# Nanobody Variants Against a Gracilibacillus SLAP Domain-Containing Protein

The target was a SLAP domain-containing protein from Gracilibacillus.

Target sequence: MQQLIFTEAWDRTISSQDRQRLETLFQQTKDTAHHDLSFTIVRIAVNHHNHLLVTVLIHNTSNQTIDLTCETIHLLSNKQFLSKLSITDPRLRLPTNTSMPWTFIFTDVTQPAEIDSSSMEMVTQA

Starting nanobody, numbered sequentially along the chain: QVQLVESGGGLVQPGGSLRLSCAASGFTFSDYYMAWFRQAPGKEREGVSWLYWFDGYTTYVDSVKDRFTISRHNANNTVYLQMNMLKPEDTAIYYCAAGSYFDLKYTASKVDYWGQGTQVTVSS

All structures and changes in binding were computed rather than measured.

## 1. D55E+F102N

D55E+F102N rendered the binder stickier toward the target in the prediction, and both replacements entered the template. In CDR2, D55 had touched target W10 and formed a salt bridge with R91. In a shifted pose, the longer E55 paired with target R43 and packed against L53 and T103. In CDR3, N102 lost the backbone hydrogen bond that F102 had made to target I44. Neither replacement could be credited alone.

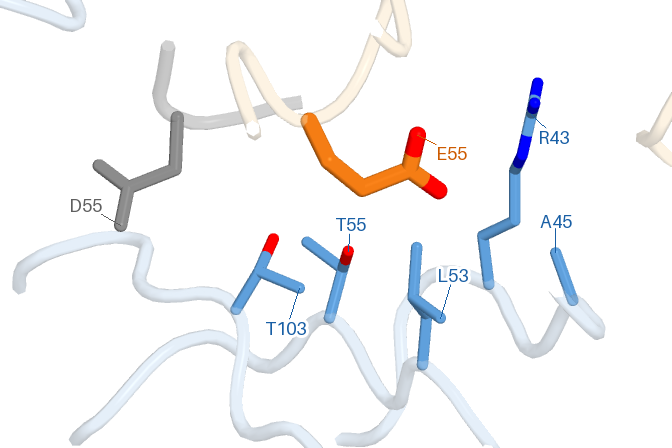
D55E near target R43, L53 and T103, with the old binder laid onto the new pose (old side chain gray, new orange, target residues blue). Here and below, any dashes link polar atoms that lie close in one sampled model; the discussion ignores those that don't recur across predictions.

## 2. F54L+K110D

In a word, F54L+K110D was predicted to be worse, and by a wide margin. No reliable pose emerged. In the template, F54 of CDR2 lay against target W10, D18, R43 and T55, whereas K110 of CDR3 made no lasting contact. Losing the aromatic ring was the likelier cause, although the charge reversal may have contributed.

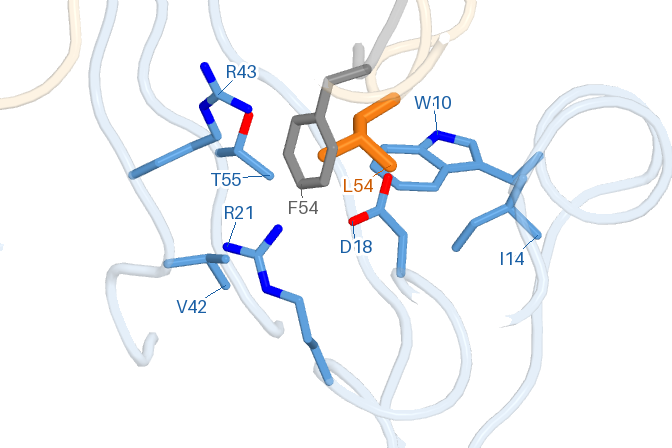
F54L near target W10, D18, R43 and T55.

## 3. S30Y+D103S

The modelled interaction benefited greatly from S30Y+D103S, and this variant became the template. In CDR1, Y30 kept the backbone hydrogen bond that S30 had made to target R43, added bonds to D18 and the V42 backbone, and packed against R21 and R43. The pose shifted, moving binder Y52 from target H48 toward A45 and V46. Binder position 103 made no steady contact in either form, so any contribution from it was probably indirect.

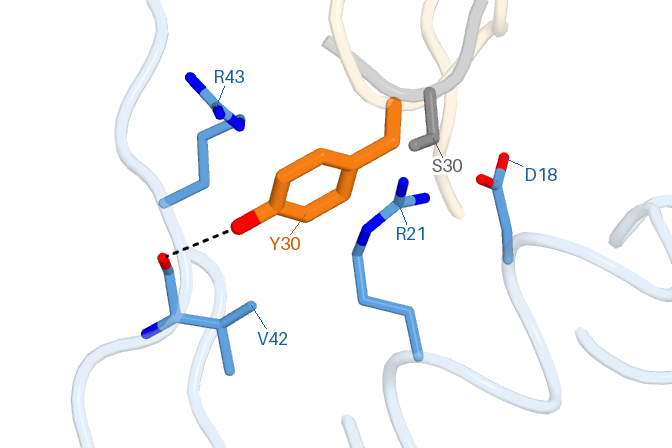
S30Y near target D18, R21, V42 and R43, with the old binder laid onto the new pose.

## 4. L104S+Y106F

L104S+Y106F, placed in the template, seemed highly unfavorable to predicted binding. The variant could not be positioned with confidence. In CDR3, L104 had packed against target I44, while Y106 only grazed N47. A small polar serine would probably cover isoleucine poorly, but the loss of the tyrosine hydroxyl could also have mattered.

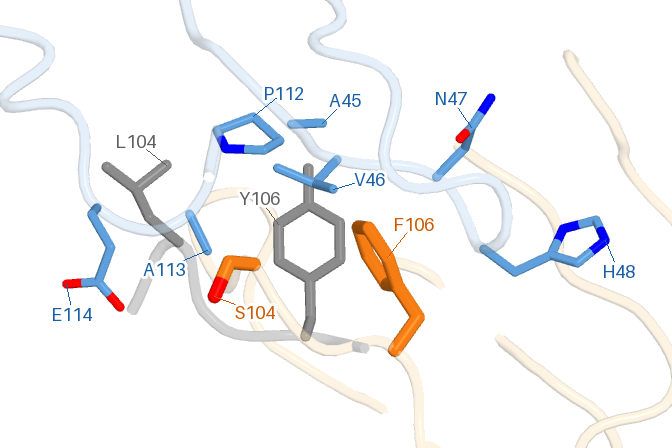
L104S+Y106F near target V46, N47 and A113, with the variant laid onto the earlier design's pose.

## 5. Y30D+W53I

The Y30D+W53I replacements sharply reduced predicted affinity. In CDR2, W53 had spanned target W10, D18, L22, V42, R43 and T55; in the altered pose, I53 merely brushed T13. Binder D30 lost the tyrosine's hydrogen bonds and placed a negative charge beside target D18. Lost packing and charge repulsion were both plausible causes.

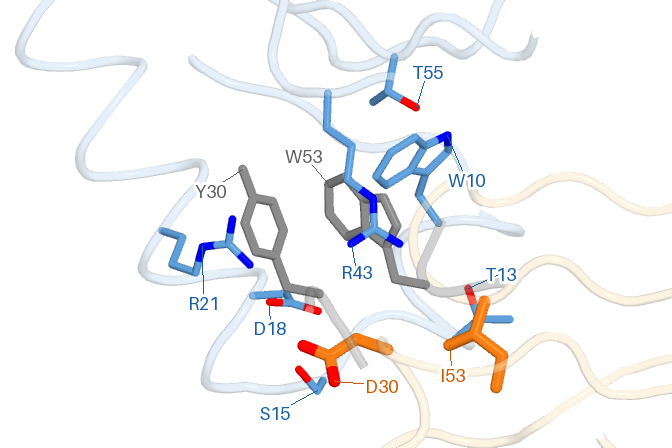
Y30D+W53I near target W10, T13, D18 and R43.

## 6. T28I+T59I

T28I+T59I left the binder far less sticky in the model, with no dependable pose. T28 in CDR1 had rested on target Q17, and T59 in CDR2 had hydrogen-bonded to H48. Isoleucine keeps threonine's branching but lacks its hydroxyl, which suggested that one or both sites preferred a small polar residue.

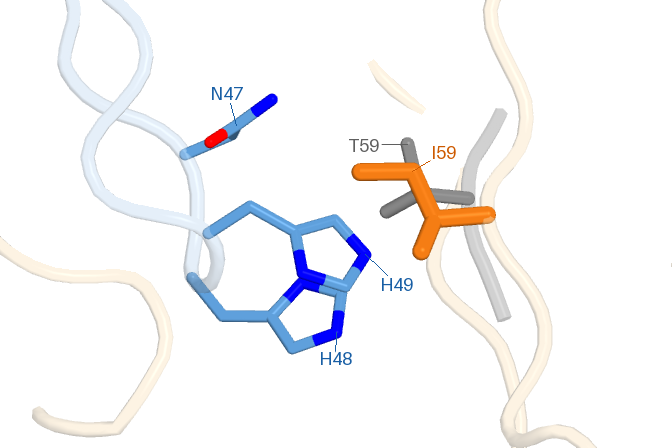
T59I near target N47, H48 and H49.

## 7. Y30S+N102D+L104G

The predicted verdict on Y30S+N102D+L104G was much worse. Binder S30 gave up the tyrosine's packing but hydrogen-bonded to target D18, R21 and R43. In CDR3, D102 lost the hydrogen bond that N102 had made to target R43, despite its complementary charge, and G104 lost the leucine's contact with I44. Binder W53 also withdrew from target D18 and V42. The damage may have begun in CDR3, where neither new residue engaged the target.

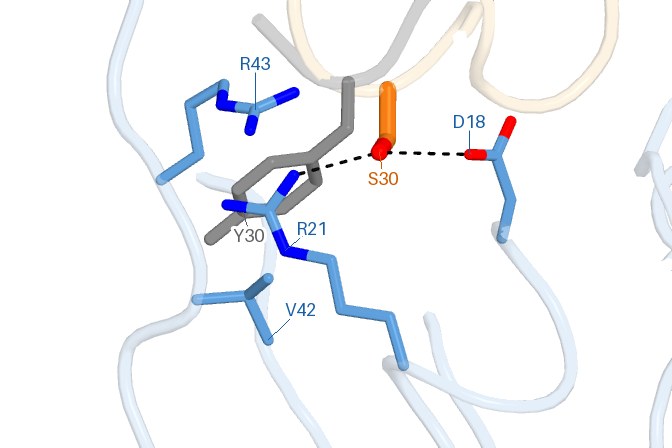
Y30S near target D18, R21, V42 and R43.

## 8. T28S+Y30S+K105G

The computed interaction benefited from T28S+Y30S+K105G, and all three replacements were carried forward. Binder S28 hydrogen-bonded to target Q17, where threonine had only packed, and S30 again bonded to D18, R21 and R43. In CDR3, G105 gave up the lysine's contact with target A113 and barely reached V46. Elsewhere, binder D31 gained a salt bridge with target R21, and binder Y106 a hydrogen bond to N50. Since Y30S also appeared here, the previous loss more likely arose from N102D or L104G.

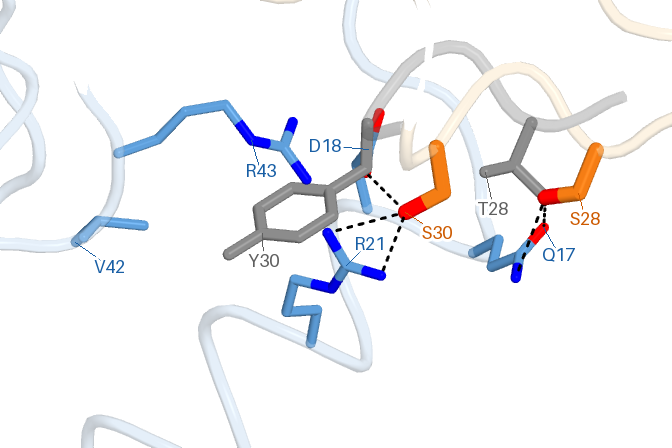
Y30S and T28S near target Q17, D18, R21 and R43.

## 9. S30T+E55I

S30T+E55I appeared strongly unfavorable to modelled binding. Binder T30 packed against target Q17, D18 and R21 but lost serine's side-chain hydrogen bonds. In the template, E55 lay against target A9 and hydrogen-bonded to W10; I55, unable to bond through its side chain, scarcely touched W10. Binder W53 lost contact with target W10 and T55. Nonpolar bulk apparently did not compensate for the lost polar contacts.

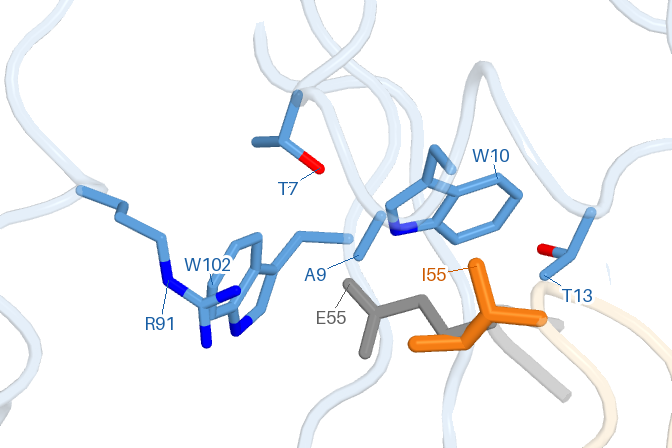
E55I near target A9, W10 and T13.

## 10. S30D+F54Y+L104R

The S30D+F54Y+L104R combination greatly lowered expected affinity, and no convincing complex was obtained. Aspartate risked repelling target D18, to which binder S30 had bonded. Tyrosine added a hydroxyl where binder F54 packed against target W10, L53 and T103. Arginine brought charge to the largely hydrophobic patch of target I44, A45, V46 and A113 that binder L104 had covered. Any of these could have been responsible.

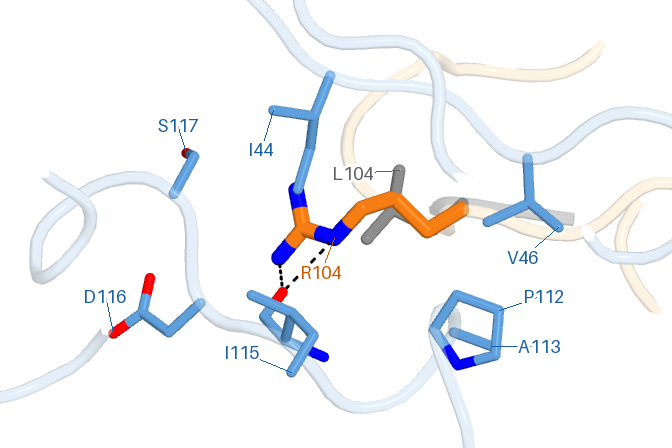
L104R near target I44, V46 and A113.

## 11. G56L+Y57M

G56L+Y57M made the binder much less sticky, according to the prediction. In CDR2, L56 packed against target T13 but lost glycine's backbone hydrogen bond to it. M57 still touched target L53 and reached T103, but lost tyrosine's bond to N47 and contact with I105. Binder W53 and F54 also lost packing, suggesting that the loop depended on glycine's flexibility, tyrosine's anchoring, or both.

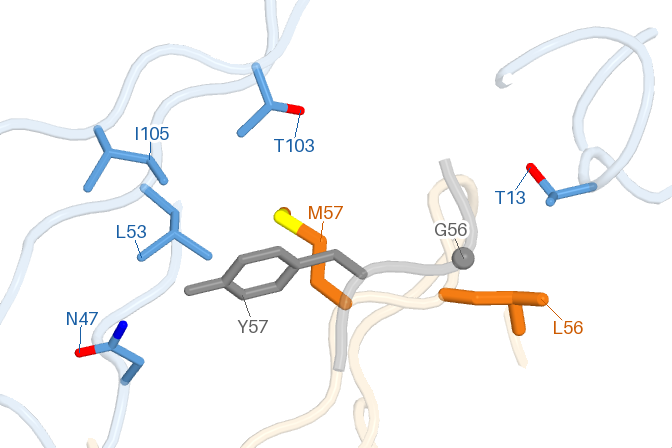
G56L+Y57M near target T13, N47, L53 and I105.

## 12. E55D+G105R

In short, E55D+G105R was computed to be far worse, yielding no trustworthy pose. The shorter aspartate may not have reproduced binder E55's hydrogen bond to target W10. Arginine could have crowded CDR3 near target V46, although an earlier template had accommodated lysine at binder position 105. The contacts left the cause unresolved.

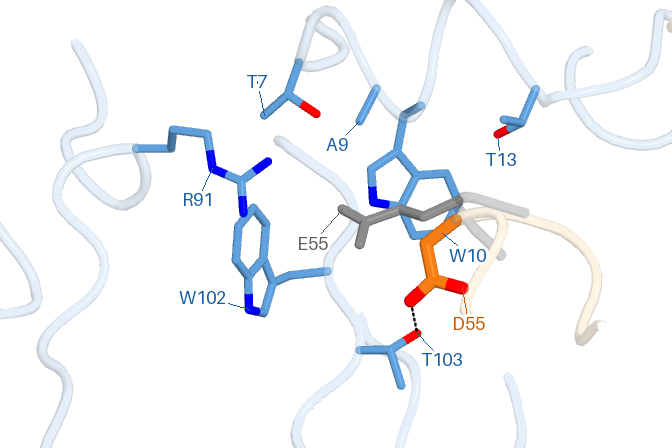
E55D near target A9, W10 and R91.

## 13. S30N+W53L

The predicted interaction suffered severely with S30N+W53L, and the binder's placement became uncertain. Asparagine can form hydrogen bonds, but might not match binder S30's geometry at target D18 and R21. Leucine, like isoleucine earlier, was probably too small to replace the broad indole of binder W53 between target W10 and R43.

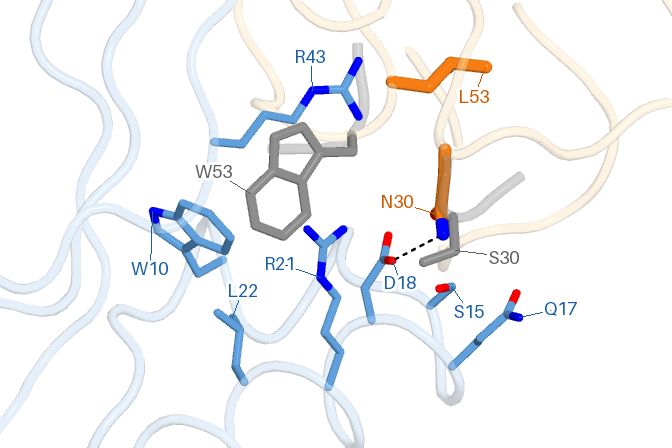
S30N+W53L near target W10, D18, R21 and R43.

## 14. W53N+F54L+L104W

In the template, W53N+F54L+L104W seemed very unfavorable to computed binding. Binder N53 retained only a glancing contact with target D18. Binder L54 moved to target D18 and R43, abandoning W10, L53 and T103. Although larger than leucine, binder W104 kept only target I44 and A113, losing A45 and V46. Shape therefore appeared to matter as well as hydrophobicity.

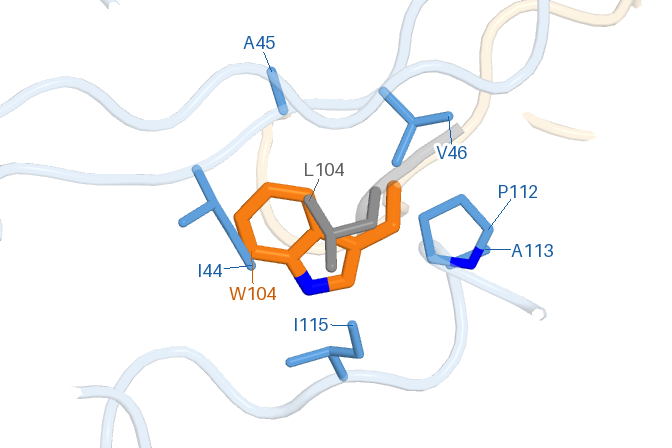
L104W near target I44, A45, V46 and A113.

## 15. S28H+E55V+T59Y

The S28H+E55V+T59Y replacements markedly reduced predicted affinity. Binder H28 lost serine's bond to target Q17. Binder V55 left target A9 and W10, making a backbone bond to T103 instead. Binder Y59 packed against target H48 and H49 without threonine's hydrogen bond. The pose shifted, and the salt bridge between binder D31 and target R21 broke. The lost polar anchors probably outweighed the new contacts.

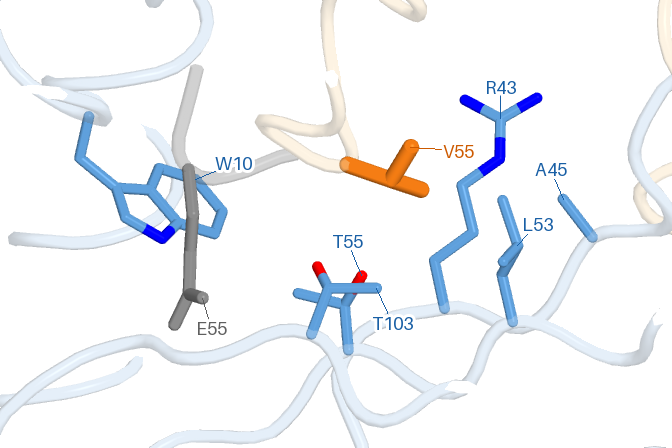
E55V near target W10, L53 and T103, with the old binder laid onto the new pose.

## What the predictions favored

Variant 8 was the best design, with a confidently modelled interface and far better predicted binding than the start. It carried T28S+D55E+F102N+D103S+K105G, position 30 having returned to serine.

Final sequence: QVQLVESGGGLVQPGGSLRLSCAASGFSFSDYYMAWFRQAPGKEREGVSWLYWFEGYTTYVDSVKDRFTISRHNANNTVYLQMNMLKPEDTAIYYCAAGSYNSLGYTASKVDYWGQGTQVTVSS

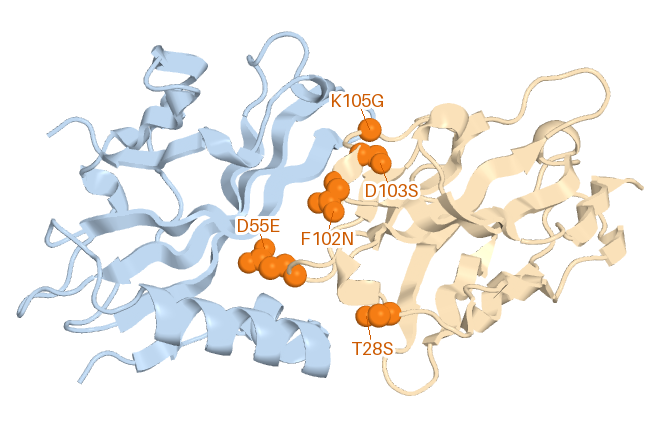
The final complex, with the target pale blue, the binder pale orange and side chains differing from the start as orange spheres.

Because replacements always came in groups, preferences at individual positions remained inferences. The predictions favored an aromatic CDR2: binder W53 across target W10, L22, V42 and R43, F54 against target W10, L53 and T103, and Y57 bonded to N47. They also favored glutamate at binder position 55, bonded to target W10, and glycine at 56. In CDR3, leucine at 104 suited the hydrophobic patch around target I44 and V46.

Polar contacts surrounded this packing. Binder S28 and S30 bonded to target Q17, D18 and R21, although tyrosine was also accommodated at 30. Binder D31 paired with target R21 and R43, and binder T59 bonded to H48. Unvaried binder W50, Y52 and Y101 added packing along target R43 to H48.

The predictions argued against shrinking the CDR2 aromatics, placing an acid beside target D18, exchanging the polar residues at binder positions 28, 55 and 59 for nonpolar or bulky ones, and replacing binder L104 with a tiny, charged or oversized residue.